# Reading a nanobody interface on a DUF2267 domain-containing protein

The nanobody covers a largely helical surface of its target, a DUF2267 domain-containing protein. Nonpolar side chains make up much of this patch, with polar and charged groups and a few loop residues alongside.

Target sequence: MTVPSTFVHASRDLERFLLDARDELSHATTHQTWQSVLAVLVTFPARLTAEQGLVFADALPPLLAAMFLQDWDRSQPPKPFAGRAELAREAMAFRGDHNIIPESGIADVARALRRHVEPQAFERALAELPPGARAFWAVE

Starting nanobody: EVQLVESGGGLVQAGESLRLSCAASGSTSNIVMAGWYRQPPGKQREGVAAITFLGKTIYAESVKGRFAISKANAKNTVYLQMNSLRPEDTAVYYCKVHSSHGSYWGQGTQVTVSS

Here is the predicted structure of the unmutated complex.
Amino acid sequence: MTVPSTFVHASRDLERFLLDARDELSHATTHQTWQSVLAVLVTFPARLTAEQGLVFADALPPLLAAMFLQDWDRSQPPKPFAGRAELAREAMAFRGDHNIIPESGIADVARALRRHVEPQAFERALAELPPGARAFWAVE
Amino acid sequence: EVQLVESGGGLVQAGESLRLSCAASGSTSNIVMAGWYRQPPGKQREGVAAITFLGKTIYAESVKGRFAISKANAKNTVYLQMNSLRPEDTAVYYCKVHSSHGSYWGQGTQVTVSS
Repeated sequence: MTVPSTFVHASRDLERFLLDARDELSHATTHQTWQSVLAVLVTFPARLTAEQGLVFADALPPLLAAMFLQDWDRSQPPKPFAGRAELAREAMAFRGDHNIIPESGIADVARALRRHVEPQAFERALAELPPGARAFWAVE
Repeated sequence: EVQLVESGGGLVQAGESLRLSCAASGSTSNIVMAGWYRQPPGKQREGVAAITFLGKTIYAESVKGRFAISKANAKNTVYLQMNSLRPEDTAVYYCKVHSSHGSYWGQGTQVTVSS
């Protein structure tokens, strides 16, 4: 997917994030990285109500927030949070023939994302979400 | 870098409709999504609706089915059509725009719904 021309500056910030996430995920390309990031951003919001998703979006870099909301499937009721192994399997199953997210992928993306958000705003957003949200984005 | 002007608020009776407008100016080429928030009297600001650059819409449950967010890209304007208004919809309504450089808020427009 190409970034629309109206987002030239947004794509520069997104590129910086994707290069950081690529290194955390040990991927060869930002295209592979983008698929892994999307897998995380589909798995996590499946646990959120609409209001909770708007809270989370406010804490993300603007282009990631827009892409998260764009791809958010709200056709089903929110799922409960699960243990990390099950969440990792859900992320790995996302578009399985296009996505090579590793088993550690949620934590890898979390480490990159936390370097690209305002830390206190991100933690305030997580505090408004269900208890499993903080654990989902936890890093060592 | 982005300036936002809300309009369309006012005093209405329950059951009536209002249409809010949010016109963006300045560095608008970097806008990736927009939304509406509201602050009821004595309460925290809460999200109402958002629209992404590709037109995906999200609504808070309390307004779903009654409110509709839309945009006119050629006019750099975002709208909130508010139907079947209730006294609990009374609030200051704020437009918010997300750009590549951060978030920008409008000044707010008062909506008051009397029973």

Numbering runs sequentially along each chain and follows no antibody scheme. At the start, the binder's CDR1 lies against target F7 and the helical surface from P62 to L69. CDR2 reaches target L54, Q70 and W72, while CDR3 meets target D58, H9 and A10.

All structures and outcomes here come from computation, with no affinity measured. Each step mutates the reference, meaning the best design so far, and is compared with it.

## CDR3 and CDR2 against the helical surface

Step 1 makes H98Y in the binder, and the design ranks better. In CDR3, H98 rests against target D58 and hydrogen-bonds to it, whereas Y98 lies on target P62 and A65. A larger ring on these nonpolar side chains appears to be worth more than the lost hydrogen bond. Y98 enters the reference.

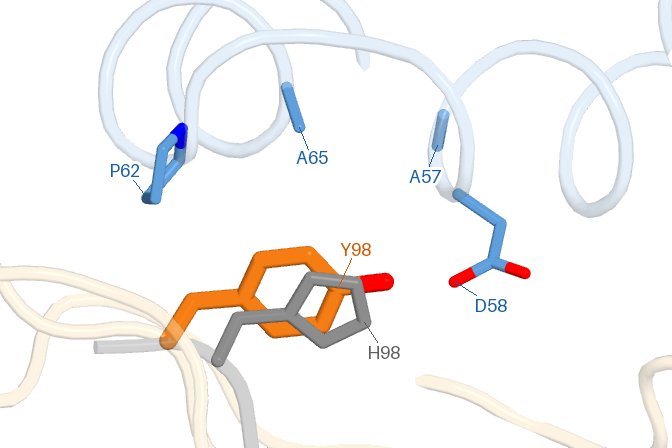
H98Y near target A57, D58, P62 and A65, with the old side chain gray, the new one orange and target residues blue. Here and below, any dashes link polar atoms that lie close in one sampled model; only those that persist from model to model count as bonds in the text.

Step 2 introduces K56I in CDR2, and predicted affinity decreases sharply. Both side chains touch target Q70, but only lysine hydrogen-bonds to the backbone of target W72. Isoleucine is shorter and has no side-chain donor, so the missing bond is a likely cause. The reference keeps K56.

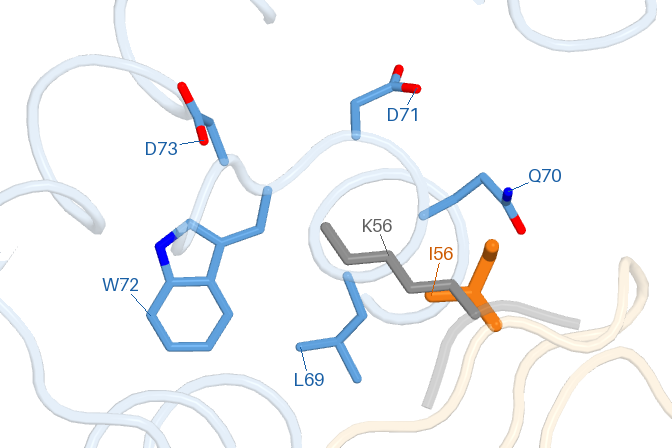
K56I beside the target stretch from L69 to D73.

Step 3 combines T52A and K56Y in CDR2 with S99R in CDR3, and ranks far worse. In the reference, T52 contacts target L69 and hydrogen-bonds to Q70, K56 bonds to the target W72 backbone, and S99 only grazes target P62. The variant cannot be placed reliably, so its contacts are unknown. Disturbing both polar CDR2 residues is a plausible cause, and the set is discarded.

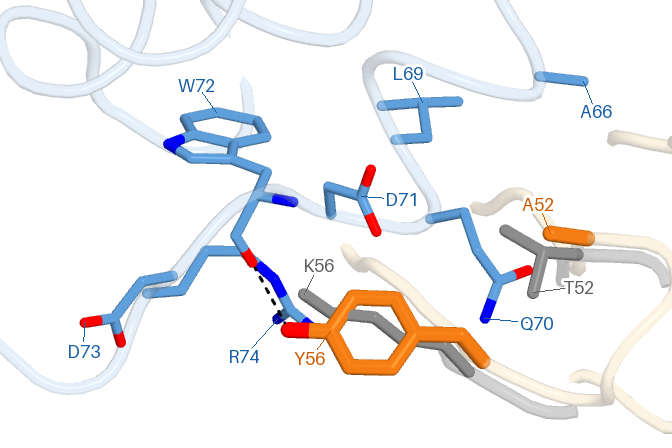
K56Y and T52A, with target residues including A66, L69, Q70 and W72.

Step 4, with F53I and I58L in CDR2 plus Y98Q, is disfavored by the calculation. I53 keeps target F7 but loses P4 and M67. L58 stays on target L54 and W72 while trading L69 for A50 and R74. Q98 only brushes the surface that tyrosine covers, and binder V32 and T52 lose their packing against target F7 and Q70, respectively. Looser packing overall may explain the result, and the reference stands.

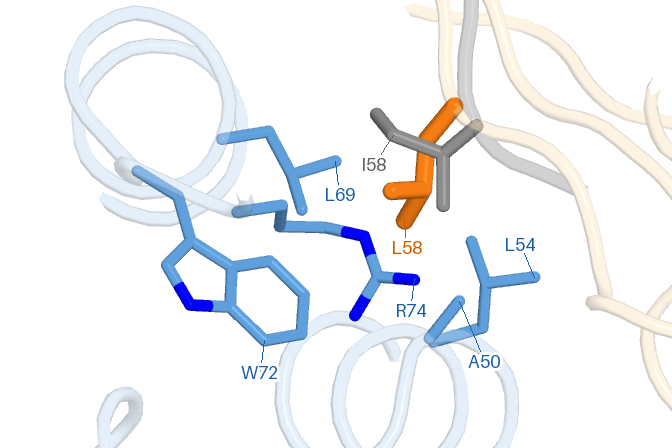
I58L among target A50, L54, L69, W72 and R74.

Step 5 makes A50I, K56L and S100M in the binder, which is then expected to bind much more weakly. Beforehand, binder A50 in CDR2 lightly touches target L54 and L69, while S100 in CDR3 contacts target L63 and forms a backbone hydrogen bond with target S11. No dependable pose emerges afterward. Leucine, like isoleucine, cannot replace the donor of K56, although the added bulk elsewhere may also matter. None of these mutations is kept.

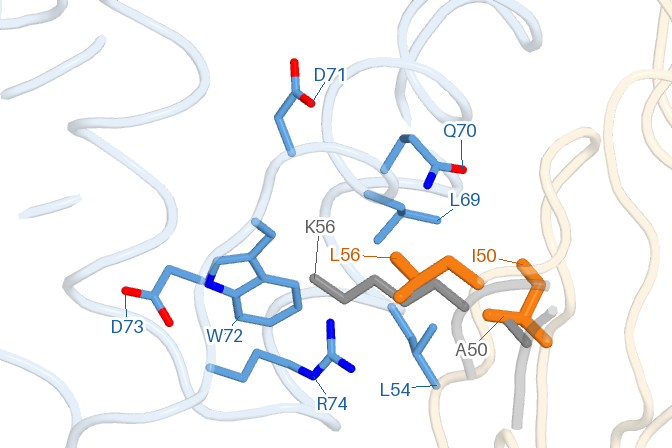
Binder K56L and A50I, with target residues including L54, L69, Q70 and W72.

## Around target D58 and the rim of the interface

In step 6, K96G is predicted to impair binding severely. This CDR3 lysine forms a salt bridge with target D58, and the glycine variant has no trustworthy placement on the target. Losing the charge pair is the simplest explanation, though glycine may also loosen the base of the loop. K96 stays.

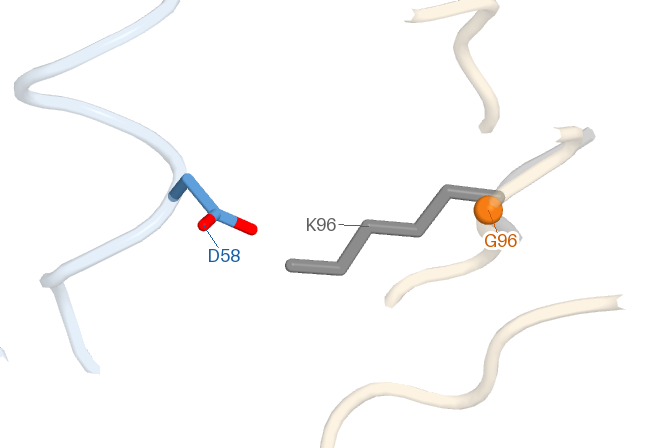
K96G opposite target D58.

Step 7 tries S99N, and the ranking is essentially unchanged. Either side chain only skims target P62, which suggests that the interface asks little of this position. Binder Y98 loses its packing against target A65 without an evident cost. The reference retains serine.

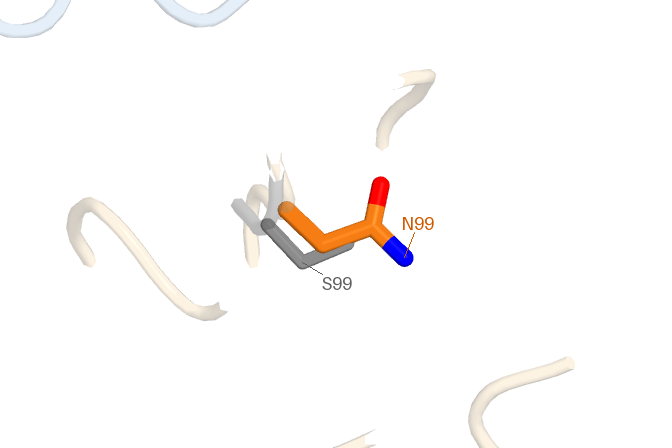
S99N, with no target residue near enough to be drawn.

Step 8 pairs Y59F in CDR2 with S99T, and predicted affinity stays about level. Y59 has glancing contact with target A50 and R74, and F59 with A50 alone. T99, like serine, hardly reaches target P62. These conservative changes at the rim seem to offer little to gain or lose, and neither is adopted.

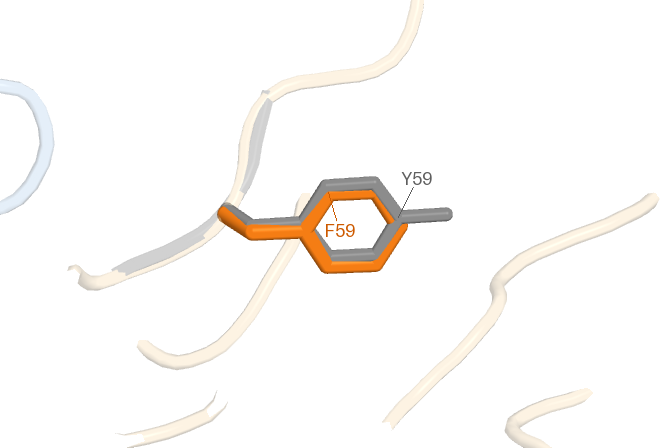
Y59F, with no target residue within drawing distance.

## The nonpolar patches at target L54 and P62

Step 9 brings M33A in CDR1 together with I58V, and is favored by the calculation. A33 keeps target A66 while giving up A65 and L69. V58 stays on target L54 and W72 and exchanges L69 for A50. Elsewhere, binder K56 gains a hydrogen bond to the target Q70 backbone, and binder F53 leaves target F7. Smaller side chains may let CDR2 settle more comfortably, but their separate effects are unknown. Both join the reference.

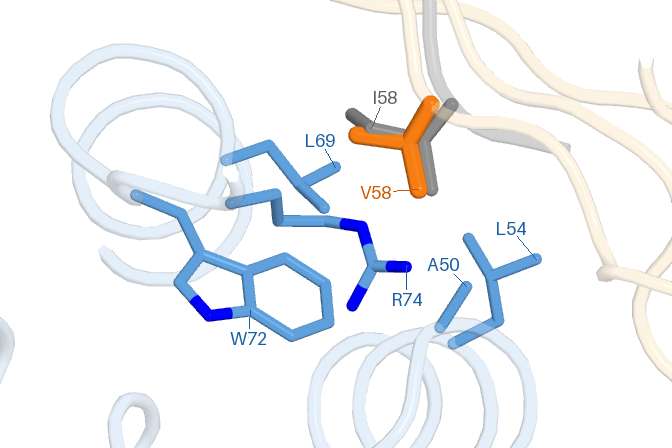
I58V with target A50, L54, L69, W72 and R74.

Step 10 makes Y59I, Y98F and H101D, and predicted affinity increases. F98 adds target A57 to the P62 and A65 that tyrosine covers, consistent with a nonpolar patch that has no need of a hydroxyl. I59 remains peripheral, and neither residue at CDR3 position 101 holds a steady contact. Binder framework residue E61 now rests on target T49 and A50 and hydrogen-bonds to the latter's backbone. The gain belongs to the three mutations as a set, and all are carried forward.

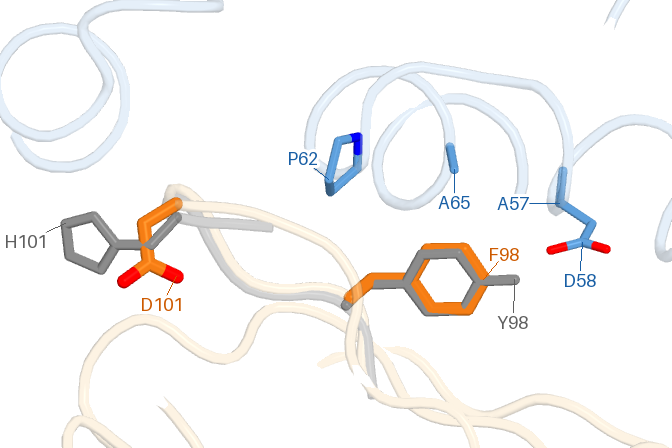
Y98F and H101D, shown with target A57, D58, P62 and A65.

Step 11 applies V58I, I59Y and S99K, giving what is expected to be a weaker binder. V58 in the reference touches target A50, L54, W72 and R74, whereas I58 touches just target L54 and L69. Positions 59 and 99 remain marginal. Binder E61 loses its hold on target T49 and A50, although binder N30 gains target F7 and K56 bonds to the target L69 backbone. Extra bulk at 58 may shift how the nanobody sits. The reference is unchanged.

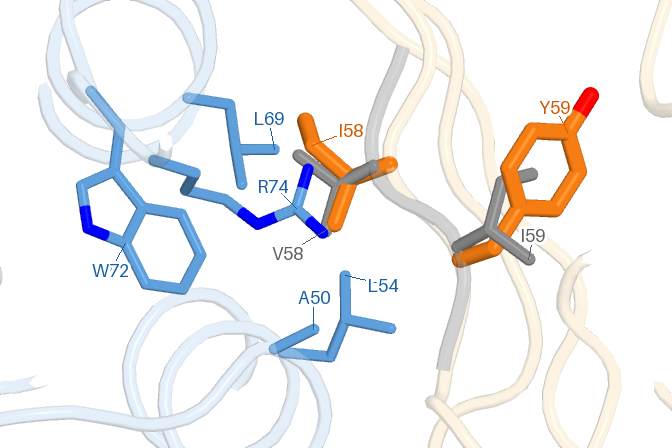
V58I and I59Y near target A50, L54, L69, W72 and R74.

## Across the face from target D58 to Q70

Step 12, T52D with K96I, is strongly disfavored by the calculation. T52 normally sits against target L69 and hydrogen-bonds to Q70, while K96 engages both the charge and the backbone of target D58. The variant's pose is too uncertain to read. Removing the lysine could suffice, as step 6 suggests, so the effect of aspartate at 52 remains unresolved. Both mutations are dropped.

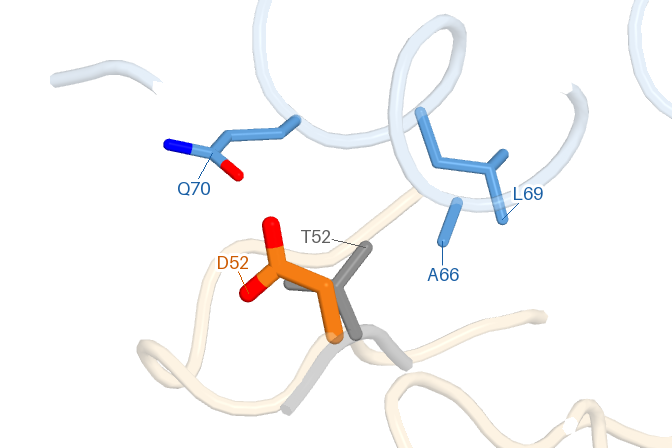
T52D beside target A66, L69 and Q70.

Step 13 restores the starting histidines through F98H and D101H, and ranks worse. H98 keeps target P62 and A65 but loses A57, and H101 merely grazes target A10. Binder E61 again lets go of target T49 and A50. A smaller, more polar ring at 98 probably suits the patch less well, in line with step 1. F98 and D101 remain.

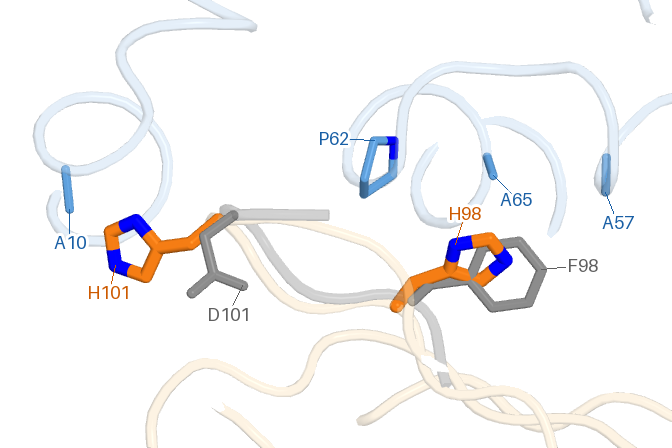
F98H and D101H with target A10, A57, P62 and A65.

With K56F and S99M in step 14, predicted affinity decreases steeply. F56 still leans on target Q70 but lacks lysine's hydrogen bonds to the backbone of target Q70 and W72. M99 stays at the fringe of target P62, and binder E61 loses target T49 and A50. As in step 2, nonpolar contact seems a poor substitute for bonding to the backbone, and the pair is rejected.

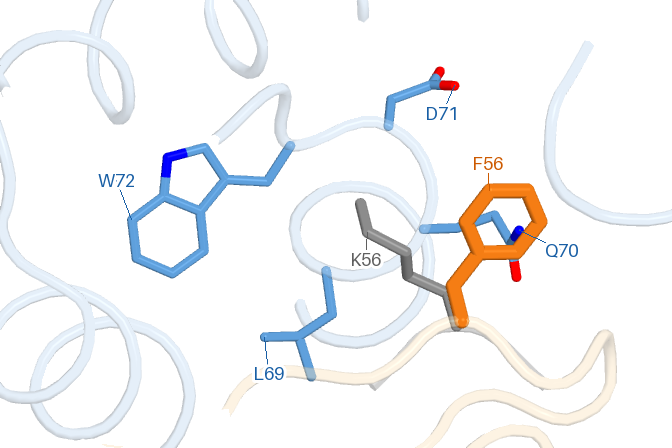
K56F alongside target L69, Q70, D71 and W72.

Step 15 puts A50G, F98A and G102D into the binder and is predicted to impair binding. A98 scarcely reaches target P62 and gives up A57 and A65, while binder positions 50 and 102 make only faint contact before and after. Binder S100 loses target L63. Binder D101 gains hydrogen bonds to target S11 and the R12 backbone, but approaches the like charge of target D13. The new bonds apparently fail to repay the lost packing, so the reference holds.

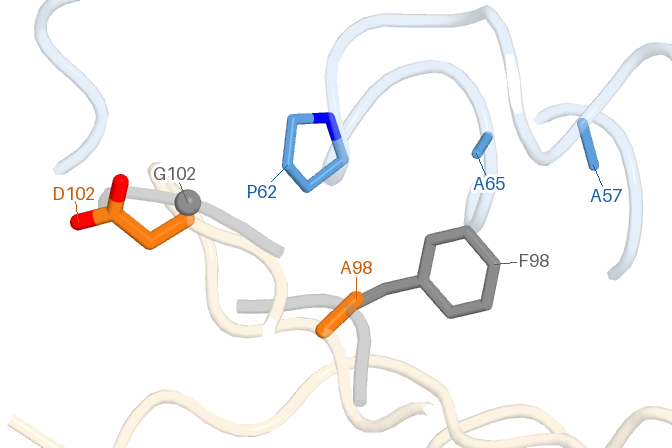
F98A and G102D with target A57, P62 and A65.

Step 16 combines K56Y, I59D and K96N, and the design ranks far worse. It removes the lysines that bond to the target Q70 and W72 backbone and to target D58, along with an isoleucine that only brushes target A50 and R74. No reliable complex is predicted. Replacing either lysine alone is costly in earlier steps, making them the likely explanation. Nothing is carried forward.

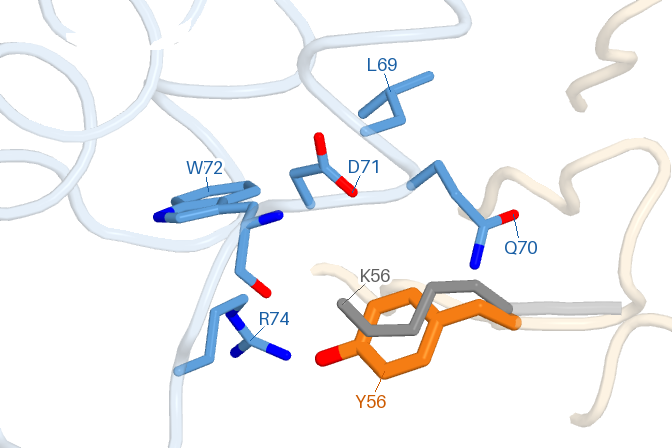
K56Y, with the variant laid onto the earlier design's pose, near target L69, Q70, D71, W72 and R74.

Step 17 makes T52R, L54E and S99V, and the result is expected to be a much weaker binder. In the reference, T52 fits against target L69 and Q70, binder L54 in CDR2 rests on target M1 and Q70, and S99 is peripheral. The variant's placement is uncertain. Long or charged side chains may be hard to accommodate around target Q70, but there are no new contacts to confirm this. The reference stays.

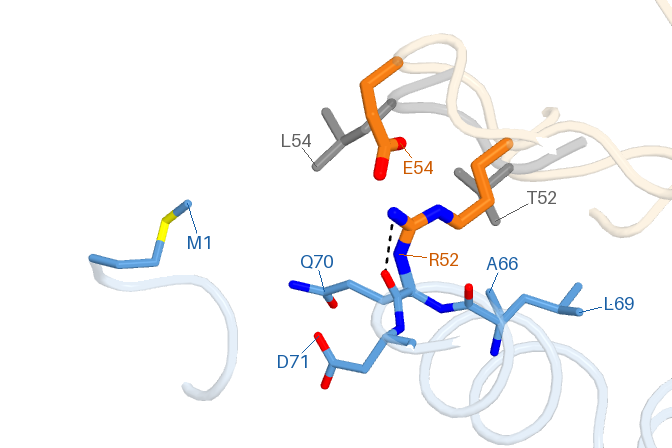
Binder T52R and L54E near target M1, A66, L69, Q70 and D71.

Step 18, comprising F53L, F98I and S99T, is disfavored by the calculation. I98 holds target P62 but loses A57 and A65, suggesting that a branched side chain covers this patch less well than a flat ring. F53 has no steady contact in the reference, and L53 only grazes target Q70. Position 99 shifts its light touch from target P62 to L63, and binder K56 loses its packing on target Q70. These mutations are set aside.

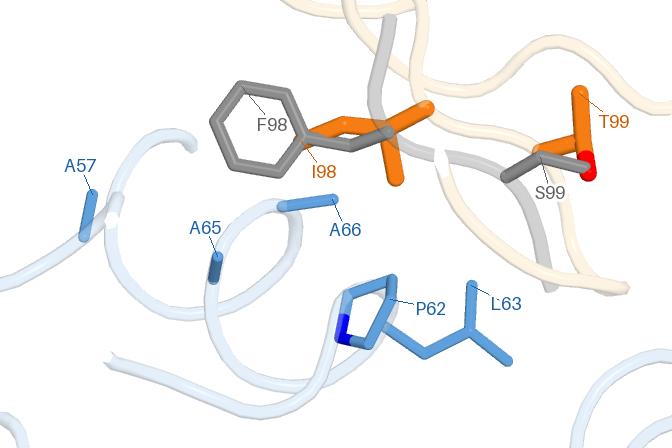
F98I and S99T with target A57, P62, L63, A65 and A66.

## The interface as a whole

The best design is the one from step 10. It carries M33A, I58V, Y59I, H98F and H101D relative to the start, ranks far better than the starting nanobody, and has a confidently predicted interface.

Final nanobody: EVQLVESGGGLVQAGESLRLSCAASGSTSNIVAAGWYRQPPGKQREGVAAITFLGKTVIAESVKGRFAISKANAKNTVYLQMNSLRPEDTAVYYCKVFSSDGSYWGQGTQVTVSS

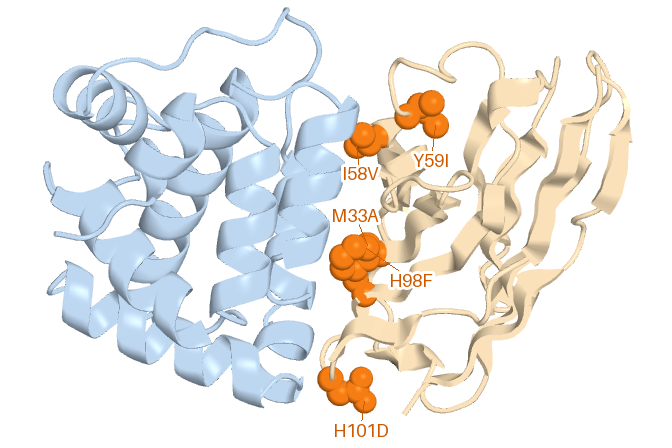
The final complex, with the target pale blue, the binder pale orange and side chains that differ from the start as orange spheres.

The predictions favor a binder anchored by lysines: K56 donates hydrogen bonds to the backbone of target Q70 and W72, and K96 pairs with target D58. Every variant that replaces either ranks far worse. T52, which hydrogen-bonds to target Q70, also looks worth keeping, although it is never changed alone.

For the nonpolar surface, the calculation prefers phenylalanine or tyrosine at binder position 98, over target P62 and A65. It also favors the smaller A33 and V58 as a pair, facing target A66 and the patch around target L54 and W72. Framework E61 adds contacts with target T49, A50 and R74 in the best design, but is not itself tested. Binder positions 59 and 99 tolerate conservative changes.

The predictions argue against nonpolar replacements for the lysines and, less firmly because the mutations come in combination, against giving up the ring at 98 or placing charges at binder positions 52 and 54.